The target was a response regulator from Thalassospira, or possibly one domain of it, with the sequence: MGGGDGRYPPSPHGIFAYGKDAGHRRAPNRDHQVDIDTSDVPDTVDEAPYHTPDMANVLGIPDNQVTPAVEQAIGRLMVRINGLNENLSDLKQRQAHLARNEGRDPFTGAISRPAFLQILENEMSLVGRDRTSRMLLMCELANLDEILQRHGQDCKEGLFNYVRRIMADFIMSPHHLGYLGCNDFAALMYNVDEEDVWQRVDAVTRWLDQHPFIHNDQPISVVPVFGLHHAQSGDTSTSALNAADAALRAHKEMYLAQLARIPHGI

The starting binder was a nanobody, numbered here sequentially along its chain: QVQLVESGGGLVQPGGRLRLSCAASGFTFSLAPMQWYRQSPGTERELVAAIGMRGTITDYGDSVKGRFTISRDNAKTTVYLEMNSLKPEDTATYYCSADYDGREYWGRGTQVTVSS

In silico complex, binder last:
């Protein structure tokens, strides 16, 4: 029972199930009526794209009825609208921050699967619409089954926390590191080229080889395998995960083939 | 070209303290894990301490754990080793090492001698 031979490739429901969510990031529709109260609203509009005559036209107010009083009223409404938009943006950022903190996996401390998938879906929708490149890196422990068989199931939590800490150190902010369940970690990385990613992958791999995890005073050698996908325009969270998983499985097959060629003298 | 230059070695009495520095250049320092090794005459090099790219993960040799502290400053491209409660057994040449681009790079070393 080698490093997950009975679990490779992942079942048809493995990564696909992880990558298939409700499929949609949606802000709730706000249909609350805005109360017009001039006492706490400045006279100016704080958003550059619109000014009072443009909004009068959007609201369908004839030009001959755009009096100074109408202009002031529209201006006060625009300031209140922009203030509400700033509050909404701030609350969304605070909600995203809290969701990341509450969305931590208790064993690993990485971003939980639901939180990571939400981030991934949002980011895939932006590919090709901004100037940010995005790379999805998946990581799996090729010898996990062997480790658990030799050292017992009770080493798993410590082992995964150790791997997460190394991945987090080497896969730096502003990237995202998630635990997708089972034996899989994933990182979403921004504005890095492929050579930079492979340097980090090589560093993680060498660190795990040189600095084994210690459980009950026993060193445990950990062998990671990786799959990299450069996100493309038109990707969904599902298509990106499937591509990274396919690359990971190819790496794992190469590792297992290499291992099978090593003599068993020790 | 990769360059690692150790400094801060010297002679110190048992129980003393030293701080070693390793100035690095010629590679992307923030993408390289860093280590300190030491070697006494007639022995193999041994790991003293290691530090990850961001400095949030470290490892120490058993004989120095609790007494030595590795740290790094990526803005200054420098890795440090703070050595406390020094013992005669700590006498060695101390080497800075970097893992980068699939290779290990080494400094020339700095001598630490602990003797009364």
């Amino acid at each position: 029972m080698g490093g997950g031979d009975g679990r490779y490739p992942p079942s048809p429901h493995g990564i696909f199930a992880y990558g298939k969510d409700a499929g949609h990031r949606r802000a709730p529709n706000r249909d609350h009526q805005v109360d017009i109260d001039t006492s706490d609203v400045p006279d100016t509009v704080d958003e550059a794209p619109y000014h009072t005559p443009d909004m009068a036209n959007v609201l369908g107010i004839p030009d001959n009825q755009v009096t100074p009083a109408v202009e002031q009223a529209i201006g006060r409404l625009m300031v209140r609208i922009n203030g509400l938009n700033e509050n909404l943006s701030d609350l969304k950022q605070r909600q995203a921050h809290l969701a990341r903190n509450e969305g931590r996996d208790p064993f690993t401390g990485a971003i939980s699967r639901p939180a990571f998938l939400q981030i991934l879906e949002n980011e895939m929708s932006l590919v090709g619409r901004d100037r940010t490149s995005r790379m999805l890196l998946m990581c799996e422990l090729a010898n996990l089954d062997e480790i658990l068989q030799r050292h017992g199931q009770d080493c798993k939590e410590g082992l995964f926390n150790y791997v997460r800490r190394i991945m987090a150190d080497f896969i730096m902010s502003p990237h995202h590191l998630g635990y997708l369940g089972c034996n899989d970690f994933a990182a979403l990385m921004y504005n890095v080229d492929e050579e930079d990613v492979w340097q980090r992958v090589d560093a993680v791999t060498r660190w795990l080889d040189q600095h084994p995890f210690i459980h009950n005073d026993q060193p445990i050698s950990v062998v990671p395998v990786f799959g990299l996908h450069h996100a493309q325009s038109g990707d969904t969270s599902t298509s990106a995960l499937n591509a990274a998983d396919a690359a990971l499985r190819a790496h794992k097959e190469m590792y297992l083939a290499q291992l099978a060629r090593i003599p068993h003298g020790i | 070209q990769v360059q690692l230059v150790e400094s801060g070695g010297g002679l110190v009495q048992p129980g003393g303290r030293l701080r070693l520095s390793c100035a690095a250049s010629g590679f992307t320092f923030s993408l390289a894990p860093m280590q300190w090794y030491r070697q006494s005459p007639g022995t193999e090099r041994e790991l003293v301490a290691a530090i990850g790219m961001r400095g949030t993960i470290t490892d120490y040799g058993d004989s120095v754990k609790g007494r030595f502290t590795i740290s790094r400053d990526n803005a200054k491209t420098t890795v440090y080793l703070e050595m406390n409660s020094l013992k005669p057994e700590d006498t060695a040449t101390y080497y800075c090492s970097a893992d980068y681009d699939g290779r290990e790079y080494w400094g020339r070393g700095t001598q630490v001698t602990v003797s009364s």

The site was largely helical, comprising target residues from Tyr162 to Phe170 and from Asp196 to Trp207, with nearby loop residues such as Met172 and His211. The binder's CDR2 lay against target Asp169, Phe170 and Trp207, while CDR1 and CDR3 approached Gln199 and its neighbours. All structures and changes in binding described here were computed, and none was measured. Each variant was compared with the parent sequence, the best design up to that point.

The edit M53W replaced a CDR2 methionine that rested against target Phe170 and Arg200 and hydrogen bonded to Asp169 through its backbone. Per the model, it probably impaired recognition of the target severely, and it was discarded. No reliable pose emerged, perhaps because a rigid indole could not fit a space suited to a slender, flexible chain.

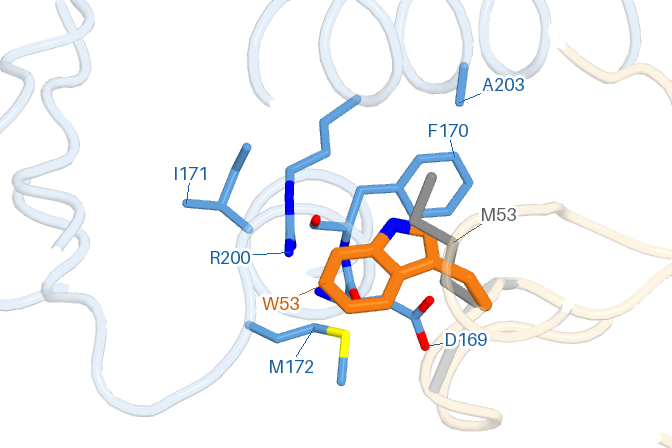
M53W overlaid on the parent pose, with the old side chain in gray, the new one in orange and target residues, including Asp169, Phe170 and Arg200, in blue. In every panel, a dashed line is a polar contact in that particular model; the discussion ignores those that don't recur across predictions.

L31I and D59P were introduced together. Binder Leu31, in CDR1, touched target Arg200 and made a backbone hydrogen bond to Gln199, while Asp59, in CDR2, hydrogen bonded to His211. Our model suggested that the pair greatly hindered recognition, and neither was kept. The binder could not be placed with confidence. Proline lacks a polar side chain for His211 and isoleucine branches close to the backbone, so either could have been responsible.

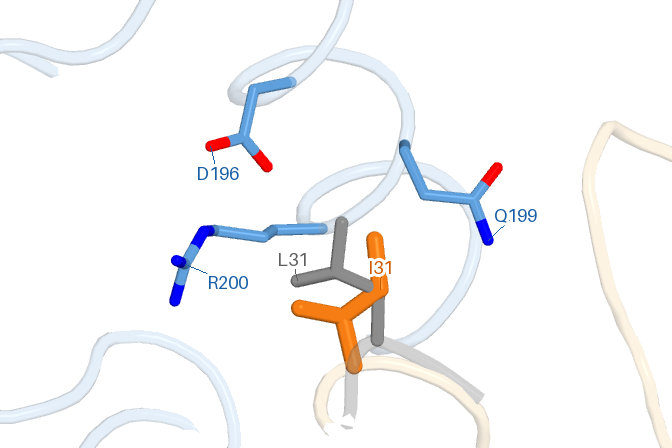
L31I overlaid on the parent pose near target Asp196, Gln199 and Arg200.

The next variant combined G52R, at a CDR2 glycine that grazed target Asp169, Phe170 and Trp207, with R103K, at a CDR3 position with no stable contact. It showed sharply reduced predicted binding and was set aside. No dependable pose was found. Arginine may have crowded the space beside the two aromatic rings, although its effect was not isolated.

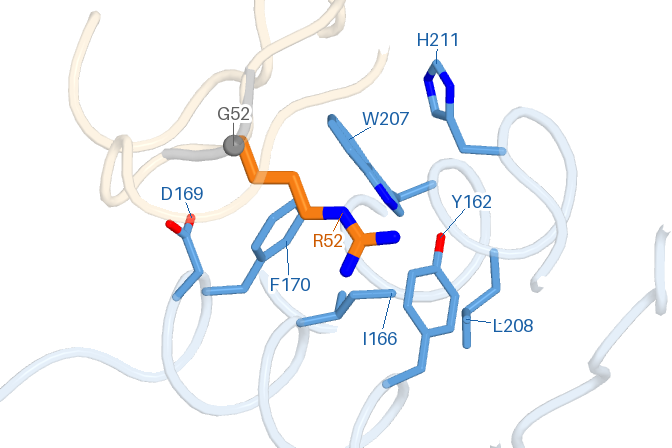
G52R overlaid on the parent pose among target Asp169, Phe170 and Trp207.

G52T placed a smaller side chain at the same lightly touching glycine and was paired with S30A, at a CDR1 serine without lasting target contact. Per the model, these edits probably impaired recognition, and the parent sequence stood. The pose was again uncertain. Both results were consistent with a lack of room at position 52, though each involved a second edit.

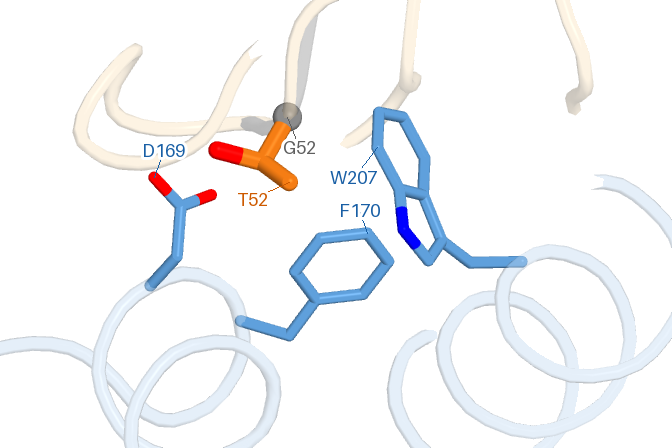
G52T overlaid on the parent pose beside target Asp169, Phe170 and Trp207.

D59S altered the binder's hydrogen-bonding partner for target His211, and the accompanying Y100L replaced a CDR3 tyrosine that lay against Gln199. Our model suggested that the pair enhanced recognition, and this variant became the parent sequence. Ser59 preserved the bond to His211, whereas Leu100 had no persistent contact. The binder shifted, bringing its Ile57 against target Tyr162 but losing the contact of its Pro33 with Ala203 and the backbone bond of its Asp101 to Gln199. These contacts did not readily explain the gain, and neither edit could be credited alone.

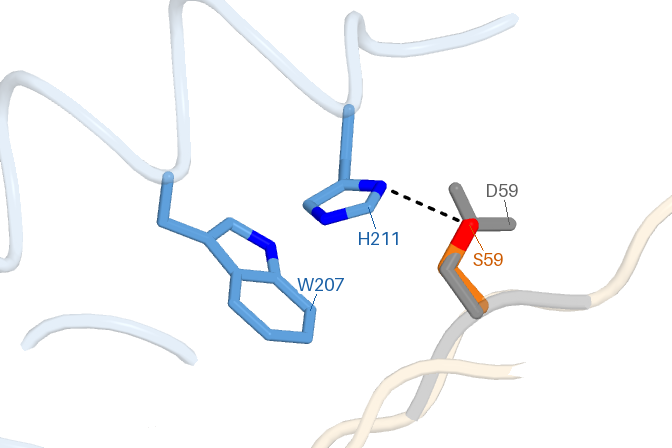
D59S beside target Trp207 and His211.

I57D was combined with G102P. Binder Ile57, in CDR2, nestled among target Tyr162, Arg165, Ile166, Asp169 and Trp207 and bonded to Asp169 through its backbone; Gly102, in CDR3, only brushed Arg206. The variant showed much weaker predicted binding and was dropped. It had no reliable pose. A carboxylate would plausibly be unwelcome in this partly hydrophobic cluster next to Asp169, though proline may also have distorted CDR3.

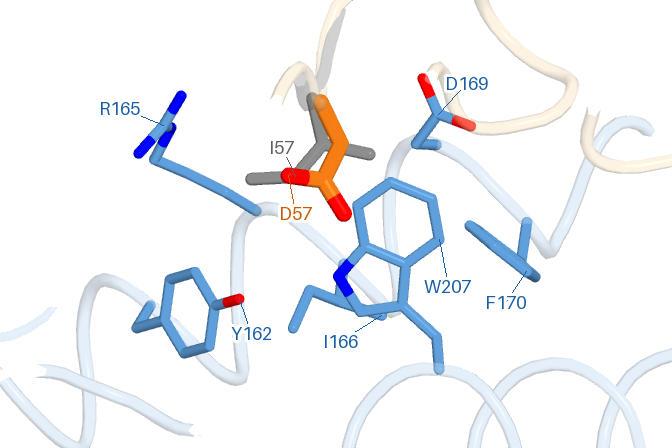
I57D overlaid on the parent pose among target Tyr162, Arg165, Ile166, Asp169 and Trp207.

D99Y replaced a CDR3 aspartate that formed a salt bridge with target Arg206 in the parent sequence. Per the model, it probably enhanced recognition, and it was carried forward. Tyr99 lay against both Arg206 and Asp202 and hydrogen bonded to the latter. As the pose adjusted, binder Pro33 moved from target Trp207 to Ala203, Met53 regained Arg200, and Ser59 reached Trp207. A broad ring with a polar tip appeared to suit this charged helical surface better than a single ion pair.

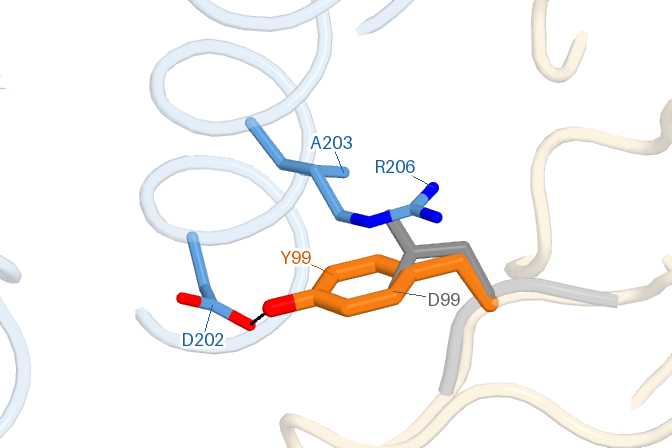
D99Y near target Asp202, Ala203 and Arg206, with the earlier binder overlaid on the variant's pose.

M53D returned to the binder methionine that lay against target Phe170 and Arg200. Our model suggested that it strongly hindered recognition, and methionine was retained. No confident placement was obtained. Although aspartate might have paired with Arg200, it offered little nonpolar surface to Phe170 and brought negative charge close to Asp169. Together with M53W, this implied a need for both hydrophobicity and a suitable shape.

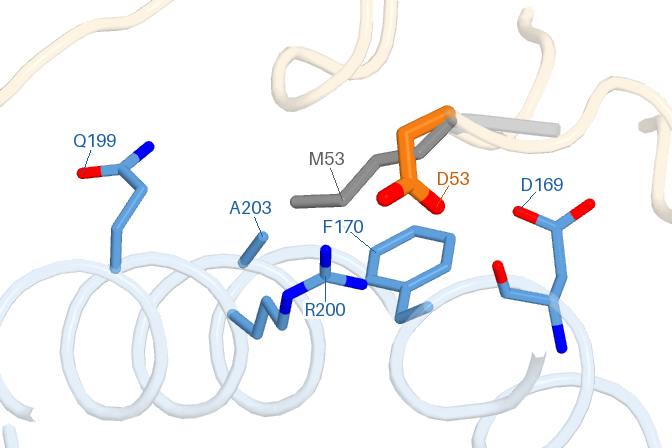
M53D overlaid on the parent pose near target Asp169, Phe170 and Arg200.

I57E changed the binder isoleucine in the cluster around target Ile166 and Trp207, while Y99W changed the tyrosine contacting Asp202 and Arg206. This variant showed greatly reduced predicted binding and was rejected. Its pose was unresolved. Glutamate may have disrupted the nonpolar packing, and tryptophan lacked the tyrosine hydroxyl, but their contributions could not be separated.

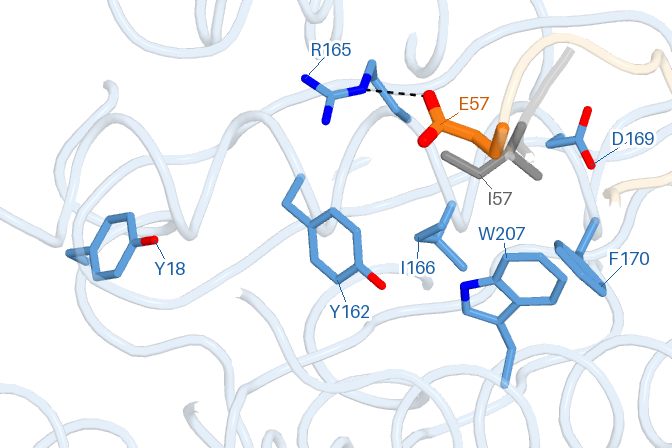
I57E among target Tyr162, Arg165, Ile166, Asp169 and Trp207.

I57Q, made alone, put an uncharged polar side chain into the same cluster. Per the model, it probably impaired recognition severely, so isoleucine stayed. Once more there was no trustworthy pose. Since glutamine is neutral, charge repulsion could not account for every result at this position; loss of a branched hydrophobic side chain fitted all three.

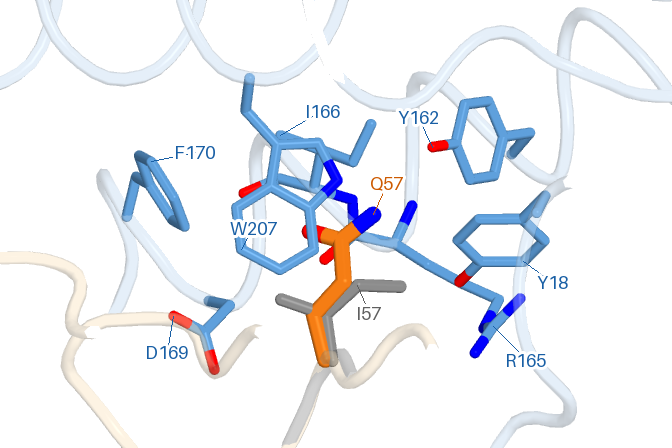
I57Q overlaid on the parent pose among target Tyr162, Arg165, Ile166, Asp169 and Trp207.

T56R replaced a CDR2 threonine that hydrogen bonded to target Asp169 through both backbone and side chain. Our model suggested that it hindered recognition, and it was not adopted. Arg56 kept only the backbone bond and formed no salt bridge. A short, well-placed hydroxyl apparently served Asp169 better than a long chain of complementary charge.

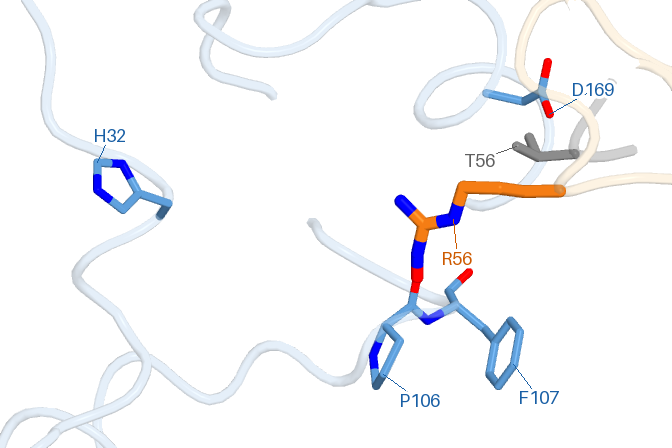
T56R near target Asp169, His32, Pro106 and Phe107.

S59D restored the original aspartate in place of a serine that touched target Trp207 and bonded to His211. It came with D101N, at a CDR3 aspartate now only marginally in contact with Gln199. The variant showed improved predicted binding and became the parent sequence. Asp59 held the bond to His211 but no longer lay against Trp207. In a shifted pose, binder Asn101 made a backbone hydrogen bond to Gln199, and Leu100 settled against that same residue. Removing a negative charge may have eased the approach of CDR3 to a helix bearing Asp196 and Asp202, but neither edit was tested alone.

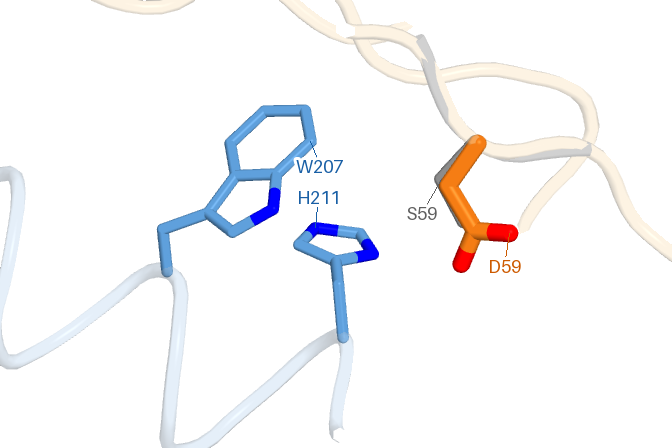
S59D beside target Trp207 and His211, with the earlier binder overlaid on the variant's pose.

G26E, at a CDR1 glycine with no stable target contact, was paired with T58F, at a CDR2 threonine that skimmed target Trp207. Per the model, the pair probably impaired recognition substantially, and both were discarded. No reliable pose remained. Phenylalanine might have displaced CDR2, or the loss of glycine might have strained CDR1; the contacts did not settle the question.

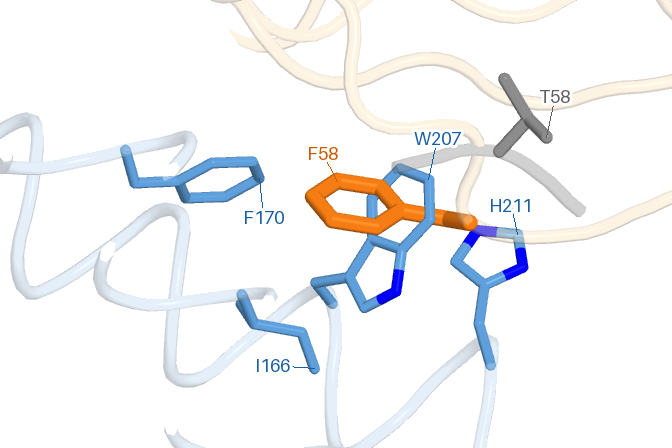
T58F overlaid on the parent pose near target Phe170, Trp207 and His211.

F27Y added a hydroxyl to a CDR1 phenylalanine that made no sustained contact with the target. Our model suggested that it had essentially no effect on recognition, and the parent sequence was kept. The pose shifted, but Tyr27 likewise found no partner, which probably explained the neutral result.

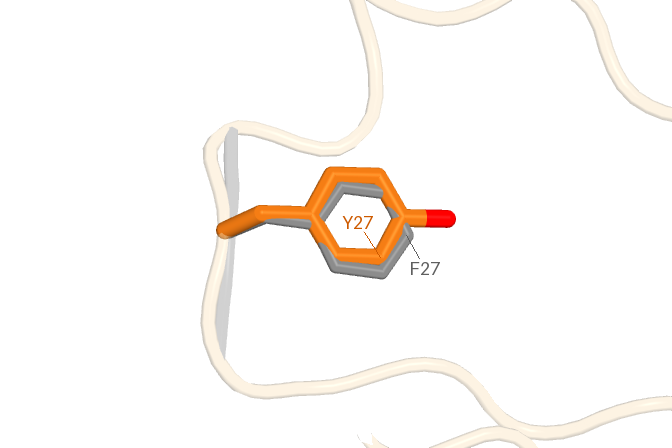
F27Y with the earlier binder overlaid on the variant's pose and no target residue close enough to be drawn.

The best design therefore carried D99Y, Y100L and D101N, position 59 having reverted to aspartate. It was predicted to bind far better than the starting nanobody, with a confidently modelled interface, and its sequence was: QVQLVESGGGLVQPGGRLRLSCAASGFTFSLAPMQWYRQSPGTERELVAAIGMRGTITDYGDSVKGRFTISRDNAKTTVYLEMNSLKPEDTATYYCSAYLNGREYWGRGTQVTVSS

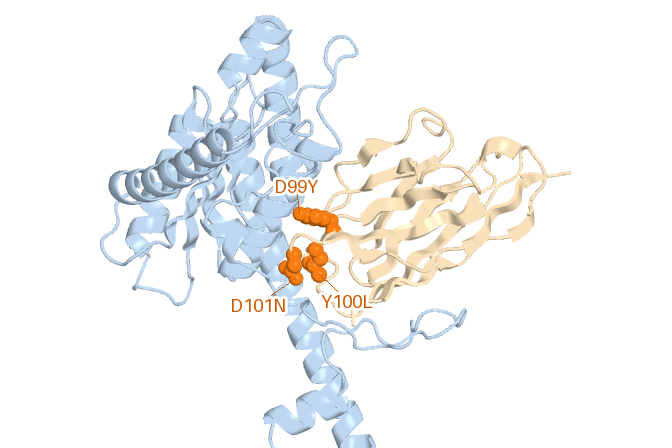
The final complex, with the target in pale blue, the binder in pale orange and the side chains that differ from the start as orange spheres.

Overall, the predictions favored a binder whose CDR2 gripped target Asp169 through the backbone of residues 53 to 57 and the hydroxyl of Thr56. Around this anchor they favored flexible, nonpolar Met53 against Phe170 and Arg200, branched Ile57 against Ile166 and Trp207, and a small hydrogen-bonding residue at position 59 for His211. Binder Leu31, Pro33 and Ala50 supplied further packing. In CDR3, the preferred arrangement placed Tyr99 across target Asp202 and Arg206 and neutral Leu100 and Asn101 at Gln199, supported by backbone hydrogen bonds and a salt bridge from binder Glu104 to Arg206. The predictions argued against bulky or acidic residues at position 53, polar residues at 57 and arginine at 56, and, less conclusively, against adding bulk at 52 or 58 or proline at 59 or 102.